# A minibinder against a DUF3850 domain-containing protein

The starting design is a 91-residue minibinder that lays its β-strands and loops across a DUF3850 domain-containing protein from Enterobacteriaceae. All structures and changes in binding described here come from computation, not experiment.

Target sequence: MKIWPEYYSAVRAGQKRAELRWNDRDYQAGDNLDLCEWDPNEEAFTGEFTKVTVTHVAELGNWIPGYVLLSNALLSPAVDVKTT

Starting design: GLPTITVIVDGKTAVVIFTDEDRDEIMEVPASAKVTRDKEKDEITITLTNKNGDVMIFIVRPNEPVILYVGKDVVELNGGVDVPIILRNQQ

The binder's Phe18, Met27, Val29, Ala31 and Met56 cover a hydrophobic patch formed by the target's Leu20, Trp63, Ile64 and Tyr67. Its N-terminus lies by the target's Glu6 and Tyr7, while its Glu76 and Asp82 pair with the target's Arg17 and Lys16. Each round mutates the working design, the best binder up to that point.

## The central patch and its rim

Round 1 is F18K+R23M. Strand residue Phe18 packs against the target's Leu20 and Ile64, and loop residue Arg23 rests on the target's Trp22 and hydrogen-bonds to its Tyr67. Under these mutations, predicted affinity goes down. Neither new side chain holds a steady contact, and the binder shifts. Lysine probably suits the hydrophobic patch poorly, and methionine cannot replace arginine's hydrogen bond.

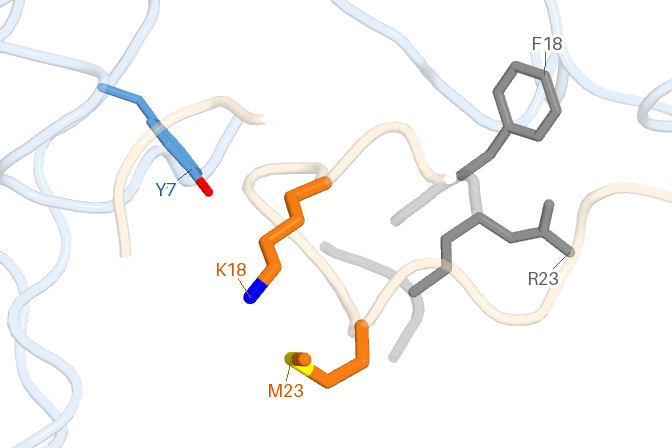
F18K+R23M near Tyr7, with the old binder laid onto the new pose; old side chains are gray, new ones orange and target residues blue. Only one of the repeated predictions is pictured each time, with dashes for its possible hydrogen bonds; the text follows the consensus of the predictions, so the two can differ.

Round 2 is G1S+D22E+D54N. The Gly1 backbone hydrogen-bonds to the target's Glu6, Asp22 forms a salt bridge with its Arg21, and Asp54 lies against its Asn62. Here's what the trio does in the model: it raises affinity, and the variant becomes the working design. Ser1 now touches the target's Trp4, Asn54 stays on Asn62, and Glu22 gives up the bridge and only grazes the target's Lys2. The binder's Leu2 and Leu77 also settle onto the target's Tyr7 and Leu69. That extra packing may help, but no single mutation can be credited.

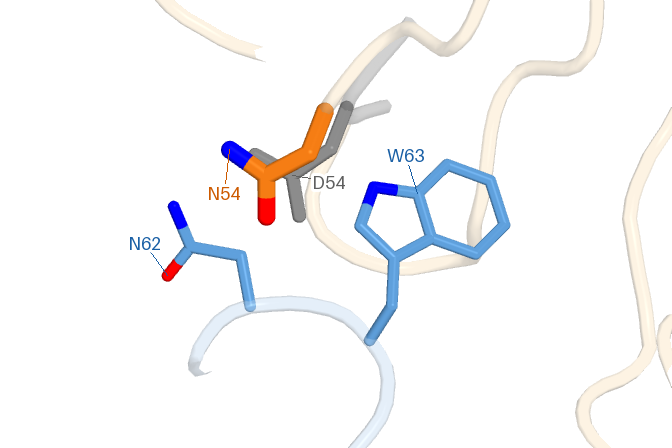
D54N beside the target's Asn62 and Trp63.

Round 3 is N54F+V55A, on the strand where Asn54 meets the target's Asn62 and Val55 skims its Trp63. In this variant, the predicted interaction is weakened. Both positions keep their contacts, though the binder's Leu77 leaves the target's Leu69. The contacts explain little; phenylalanine may be a poor partner for a polar amide.

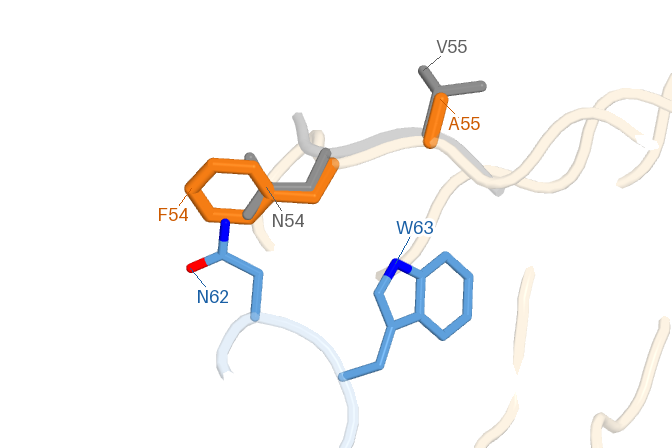
N54F+V55A by the target's Asn62 and Trp63.

Round 4 is L2I+E76D. Leu2 packs against the target's Ile3, Trp4 and Tyr7, and Glu76 forms the salt bridge to its Arg17. Modelled in complex with the target, the variant is seemingly a weaker binder. Ile2 keeps Trp4 but trades the other packing for a backbone hydrogen bond to Tyr7. Asp76 loses the bridge, plausibly because it carries the same charge on a shorter arm.

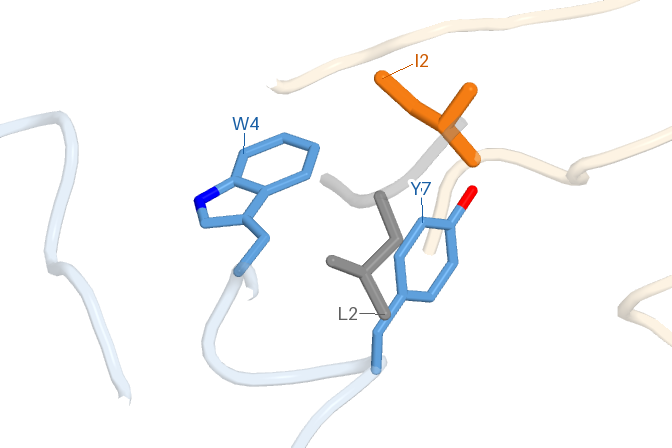
L2I near the target's Trp4 and Tyr7, with the old binder laid onto the new pose.

Round 5 is S1G+M27V. Ser1 touches the target's Trp4, and Met27 spans its Ile64 and Tyr67. As a result of the pair, predicted affinity falls. Gly1 only brushes the target's Glu6 and Tyr7, while Val27 reaches Ile64 alone. A short, branched side chain probably cannot cover what flexible methionine does.

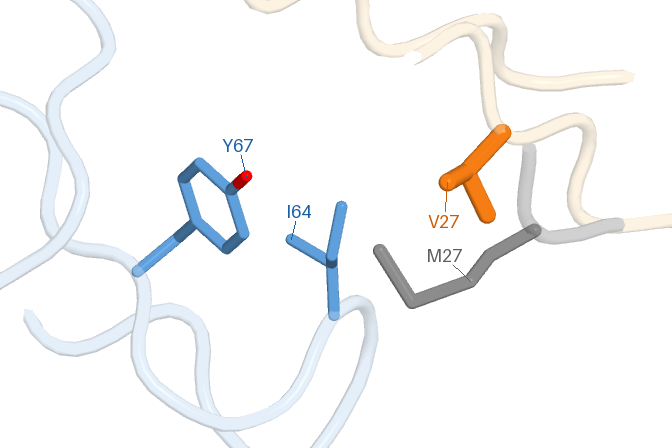
M27V with the target's Ile64 and Tyr67.

Round 6 is F18V+D73L. In the working design Phe18 sits on the target's Ile64, while Asp73 hydrogen-bonds to its His56 and packs on His56 and Ala58. Under F18V+D73L, computed affinity drops sharply. Val18 touches both Leu20 and Ile64 of the target, but Leu73 keeps only Ala58, and the binder's Val75 and Leu77 come off the target's Leu69. Losing a polar anchor may loosen that whole strand.

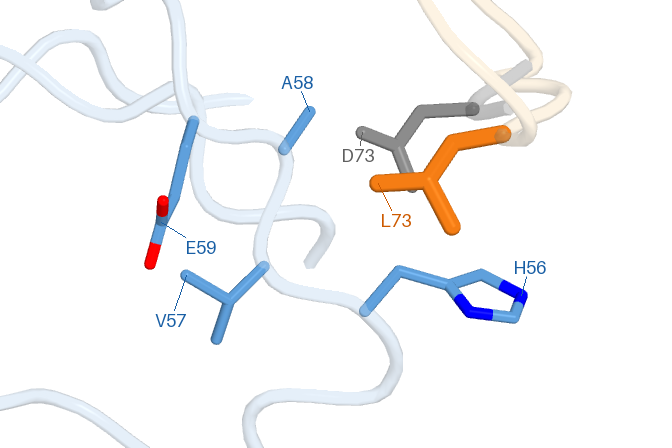
D73L against the target's His56, Val57, Ala58 and Glu59.

## Around Tyr67 and Leu20

Round 7 is D20S+R23G. Both original residues hydrogen-bond to the target's Tyr67, and Arg23 also lies on its Trp22. Here's what the pair is predicted to do: it lowers affinity. Ser20 makes a backbone hydrogen bond to the target's Tyr7 instead, and Gly23 hardly touches anything. As in round 1, replacing Arg23 removes contacts with both aromatic rings, which likely contributes.

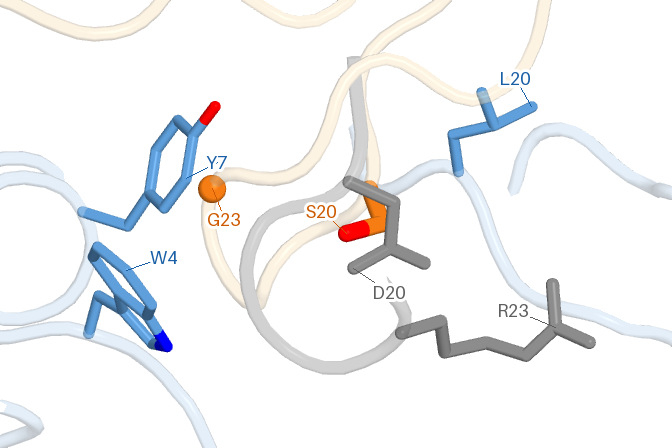
D20S+R23G near the target's Trp4, Tyr7 and Leu20, with the old binder laid onto the new pose.

Round 8 is T4I+M27Y. Thr4 now only grazes the target's Leu20, and Met27 covers its Ile64 and Tyr67. In this variant, the modelled interaction is weaker. Yet Ile4 packs on the target's Ala18 and Leu20, and Tyr27 keeps methionine's partners and adds a hydrogen bond to Tyr67. The binder's Leu77 does leave the target's Leu69, but the local contacts do not explain the decline.

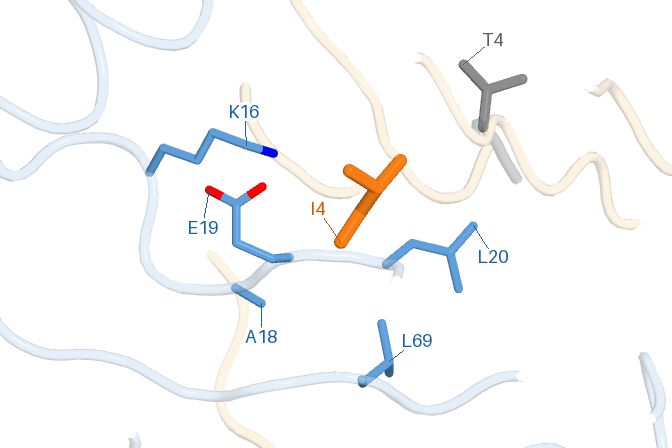
T4I among the target's Lys16, Ala18, Glu19, Leu20 and Leu69.

Round 9 is P3E+A31D. Pro3 packs against the target's Leu20 and Tyr67, and Ala31 against its Trp63. Modelled with the target, this variant appears to be a far weaker binder. It has no reliable placement, so its contacts cannot be read. Both mutations put carboxylates against largely nonpolar surface, where shedding water is probably costly.

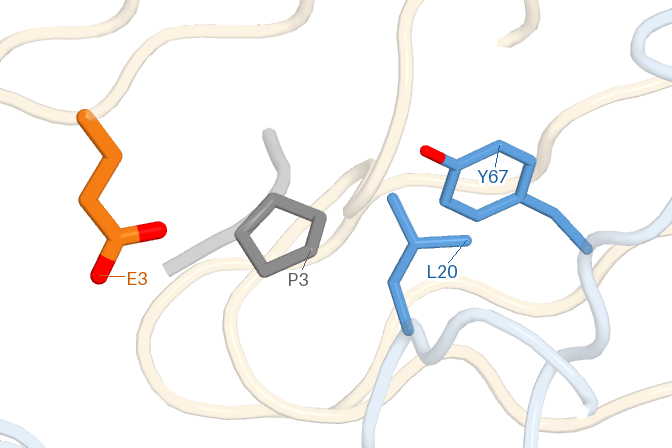
P3E by the target's Leu20 and Tyr67, with the variant laid onto the earlier design's pose.

Round 10 is D20E+V29I+L68F. Asp20 hydrogen-bonds to the target's Tyr67, Val29 sits on its Trp63, and Leu68 just reaches its Leu69. As a result of these mutations, much of the predicted affinity is lost. The model cannot dock the binder with confidence. Each substitution is chemically mild but adds bulk, so crowding is a possible cause.

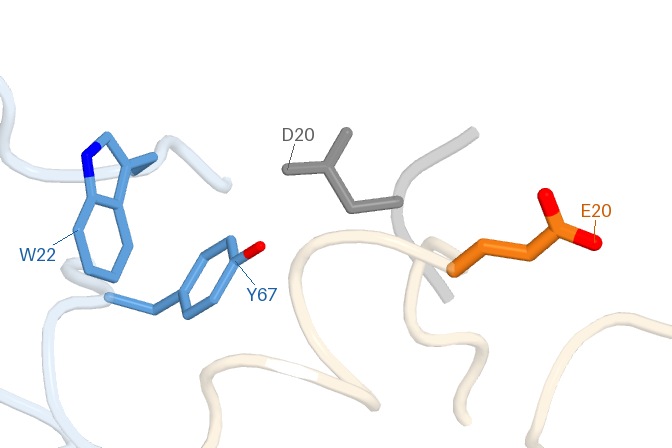
D20E near the target's Trp22 and Tyr67, with the variant laid onto the earlier design's pose.

## The stretch from His56 to Trp63

Round 11 is N50Q+D73Q. Asn50 hydrogen-bonds to the backbone of the target's Asn62 and packs on its Trp63; Asp73 engages its His56 and Ala58. Under this pair, expected affinity declines. Gln50 keeps both contacts. Gln73 stays on Ala58 but exchanges His56 for a hydrogen bond to the target's Glu59 backbone, and nearby binder residues lose the target's Leu60 and Leu69. The longer, neutral side chain may seat this edge less well.

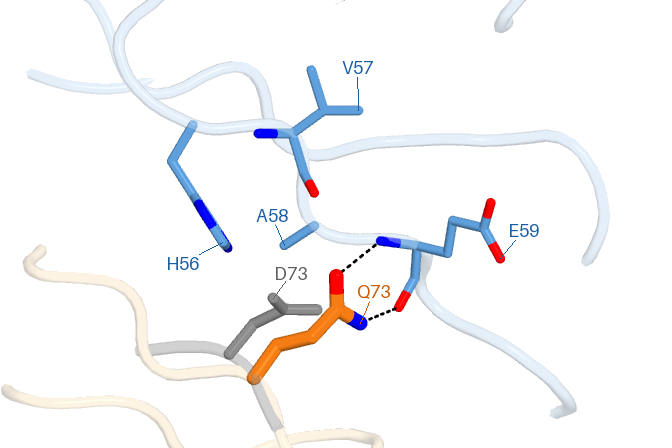
D73Q alongside the target's His56, Val57, Ala58 and Glu59.

Round 12 is P3I+M56R. Pro3 lies on the target's Leu20 and Tyr67, and Met56 on its Trp63. Here's what these mutations do to predicted affinity: they lower it steeply. No dependable complex emerges. Arginine brings charge into the hydrophobic cluster around Trp63, but round 9 also removes Pro3 with a similar result, so proline's rigidity may matter too.

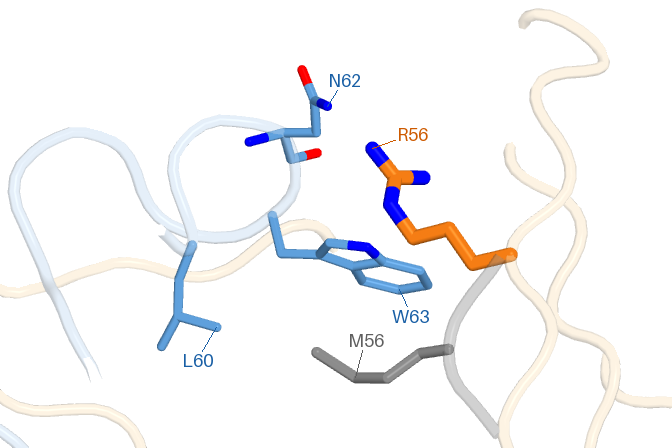
M56R near the target's Leu60, Asn62 and Trp63, with the variant laid onto the earlier design's pose.

Round 13 is F18V+V55Y+D73T. Phe18 contacts the target's Ile64, Val55 skims its Trp63, and Asp73 bonds to its His56. In this variant, the computed interaction is weakened. Val18 again touches the target's Leu20 and Ile64, Tyr55 adds no real contact, and Thr73 keeps the His56 hydrogen bond. That bond may be why the decline is smaller than in round 6, although Tyr55 also differs. As with the other Asp73 replacements, the binder's Val75 and Leu77 lose the target's Leu69.

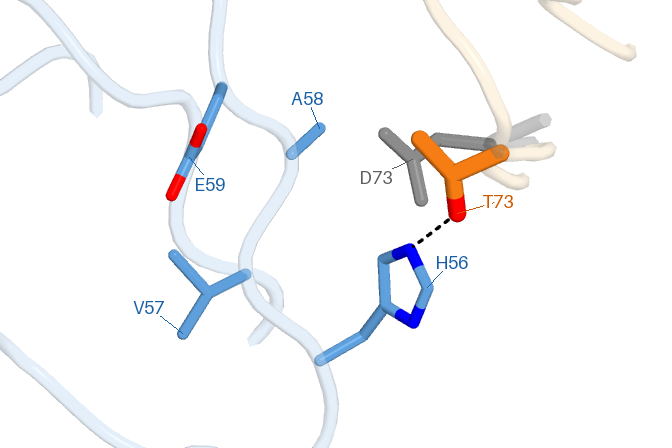
D73T next to the target's His56, Val57, Ala58 and Glu59.

## The Lys16 and Arg17 edge

Round 14 is V29F+N50M+D82W. Val29 and Asn50 flank the target's Trp63, with Asn50 also bonding to its Asn62 backbone, and Asp82 pairs with its Lys16. Modelled in complex, the variant seems a much weaker binder. Its position on the target is uncertain. The new side chains can supply neither the original hydrogen bond nor the salt bridge, and phenylalanine may crowd Trp63, as isoleucine may in round 10.

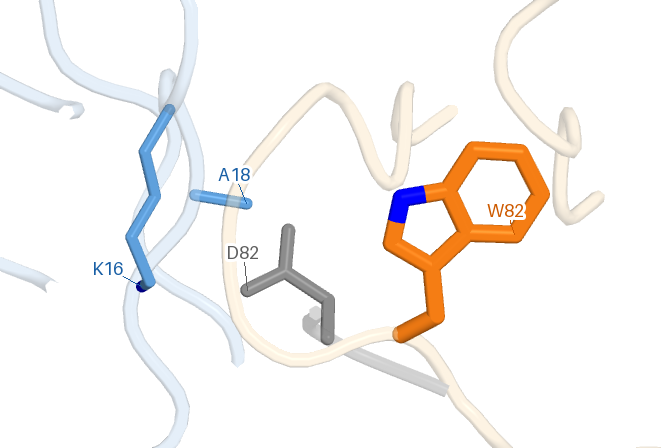
D82W near the target's Lys16 and Ala18.

Round 15 is E76K+L77F. Glu76 pairs with the target's Arg17, and Leu77 packs on its Leu69. As a result of the pair, predicted affinity is reduced. Phe77 keeps Leu69 and adds the target's Ala18, but Lys76 has no lasting contact. Together with round 4, this suggests that position 76 needs both negative charge and reach.

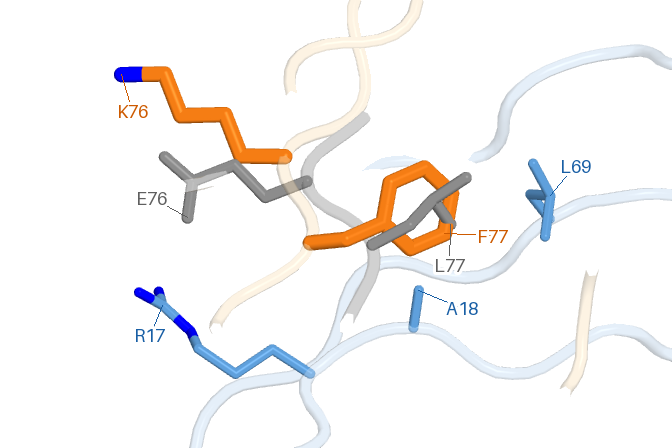
E76K+L77F with the target's Arg17, Ala18 and Leu69.

## Near the two N-termini

Round 16 is T4G+I26T. Thr4 lightly touches the target's Leu20, and Ile26 has no steady target contact. Under T4G+I26T, predicted affinity goes up, and both mutations enter the working design. Neither position gains a contact, but the binder's N-terminus rearranges: Ser1 and Pro3 engage the target's Tyr7 as Leu2 stops packing on it. Glycine may let this segment settle, which would fit the decline with bulkier Ile4, though Thr26 could also contribute.

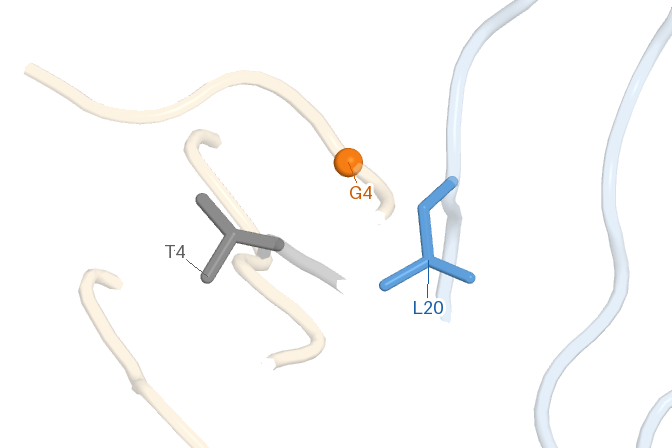
T4G beside the target's Leu20.

Round 17 is E21K+P84M. Glu21 packs on the target's Ile3 and Trp4 and bonds to the Trp4 backbone, but sits near the target's like-charged Glu19. Pro84 makes no steady contact. Here's what the pair does in the model: it raises affinity, and both mutations are kept. Lys21 packs on Trp4, while Met84 stays off the target. The binder's Glu22 gains a salt bridge to the target's Arg21, and Ser1 a hydrogen bond to its Glu6. Relief of charge repulsion is a likely reason, though E21K is never tried alone.

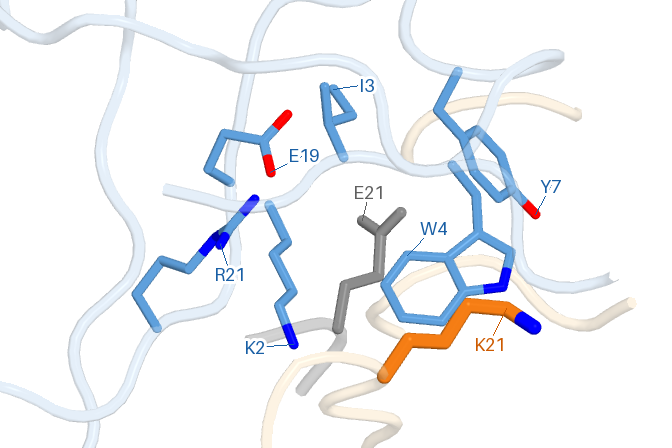
E21K among the target's Lys2, Ile3, Trp4, Tyr7, Glu19 and Arg21.

## What the target wants

The best design is the round 17 variant, G1S+T4G+E21K+D22E+I26T+D54N+P84M relative to the start. It has a confidently modelled interface and is predicted to bind far better than the starting design.

Final design: SLPGITVIVDGKTAVVIFTDKERDETMEVPASAKVTRDKEKDEITITLTNKNGNVMIFIVRPNEPVILYVGKDVVELNGGVDVMIILRNQQ

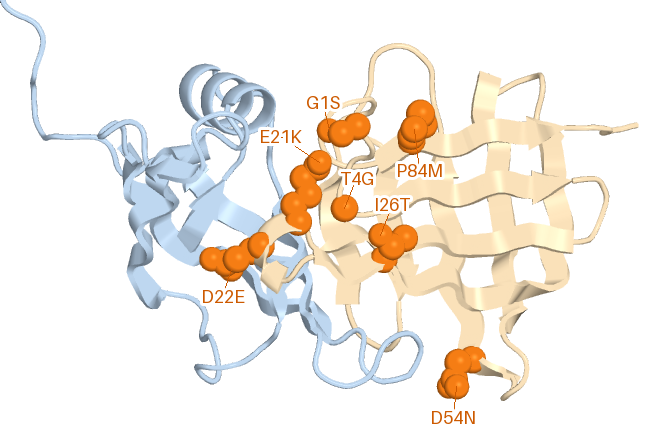
The final complex, with the target pale blue, the binder pale orange and the side chains that differ from the start as orange spheres.

Every round combines mutations, so preferences at single positions are inferences. The predictions favor keeping the binder's Phe18, Met27, Val29, Ala31 and Met56 as a close-fitting nonpolar cover over the target's Leu20, Trp63, Ile64 and Tyr67, with Pro3 retained and a small residue at position 4.

Around that core they favor polar side chains of matched length. The binder's Asp20 and Arg23 hold the target's Tyr67, Asn50 and Asn54 meet its Asn62, and Asp73 bonds to its His56. Acidic Glu22, Glu76 and Asp82 pair with the target's Arg21, Arg17 and Lys16, while lysine is favored over glutamate at binder position 21, near the target's Glu19.

The predictions argue against adding charge or bulk over the hydrophobic patch, shortening or reversing the acid that faces the target's Arg17, and giving up polar anchors for extra nonpolar contact.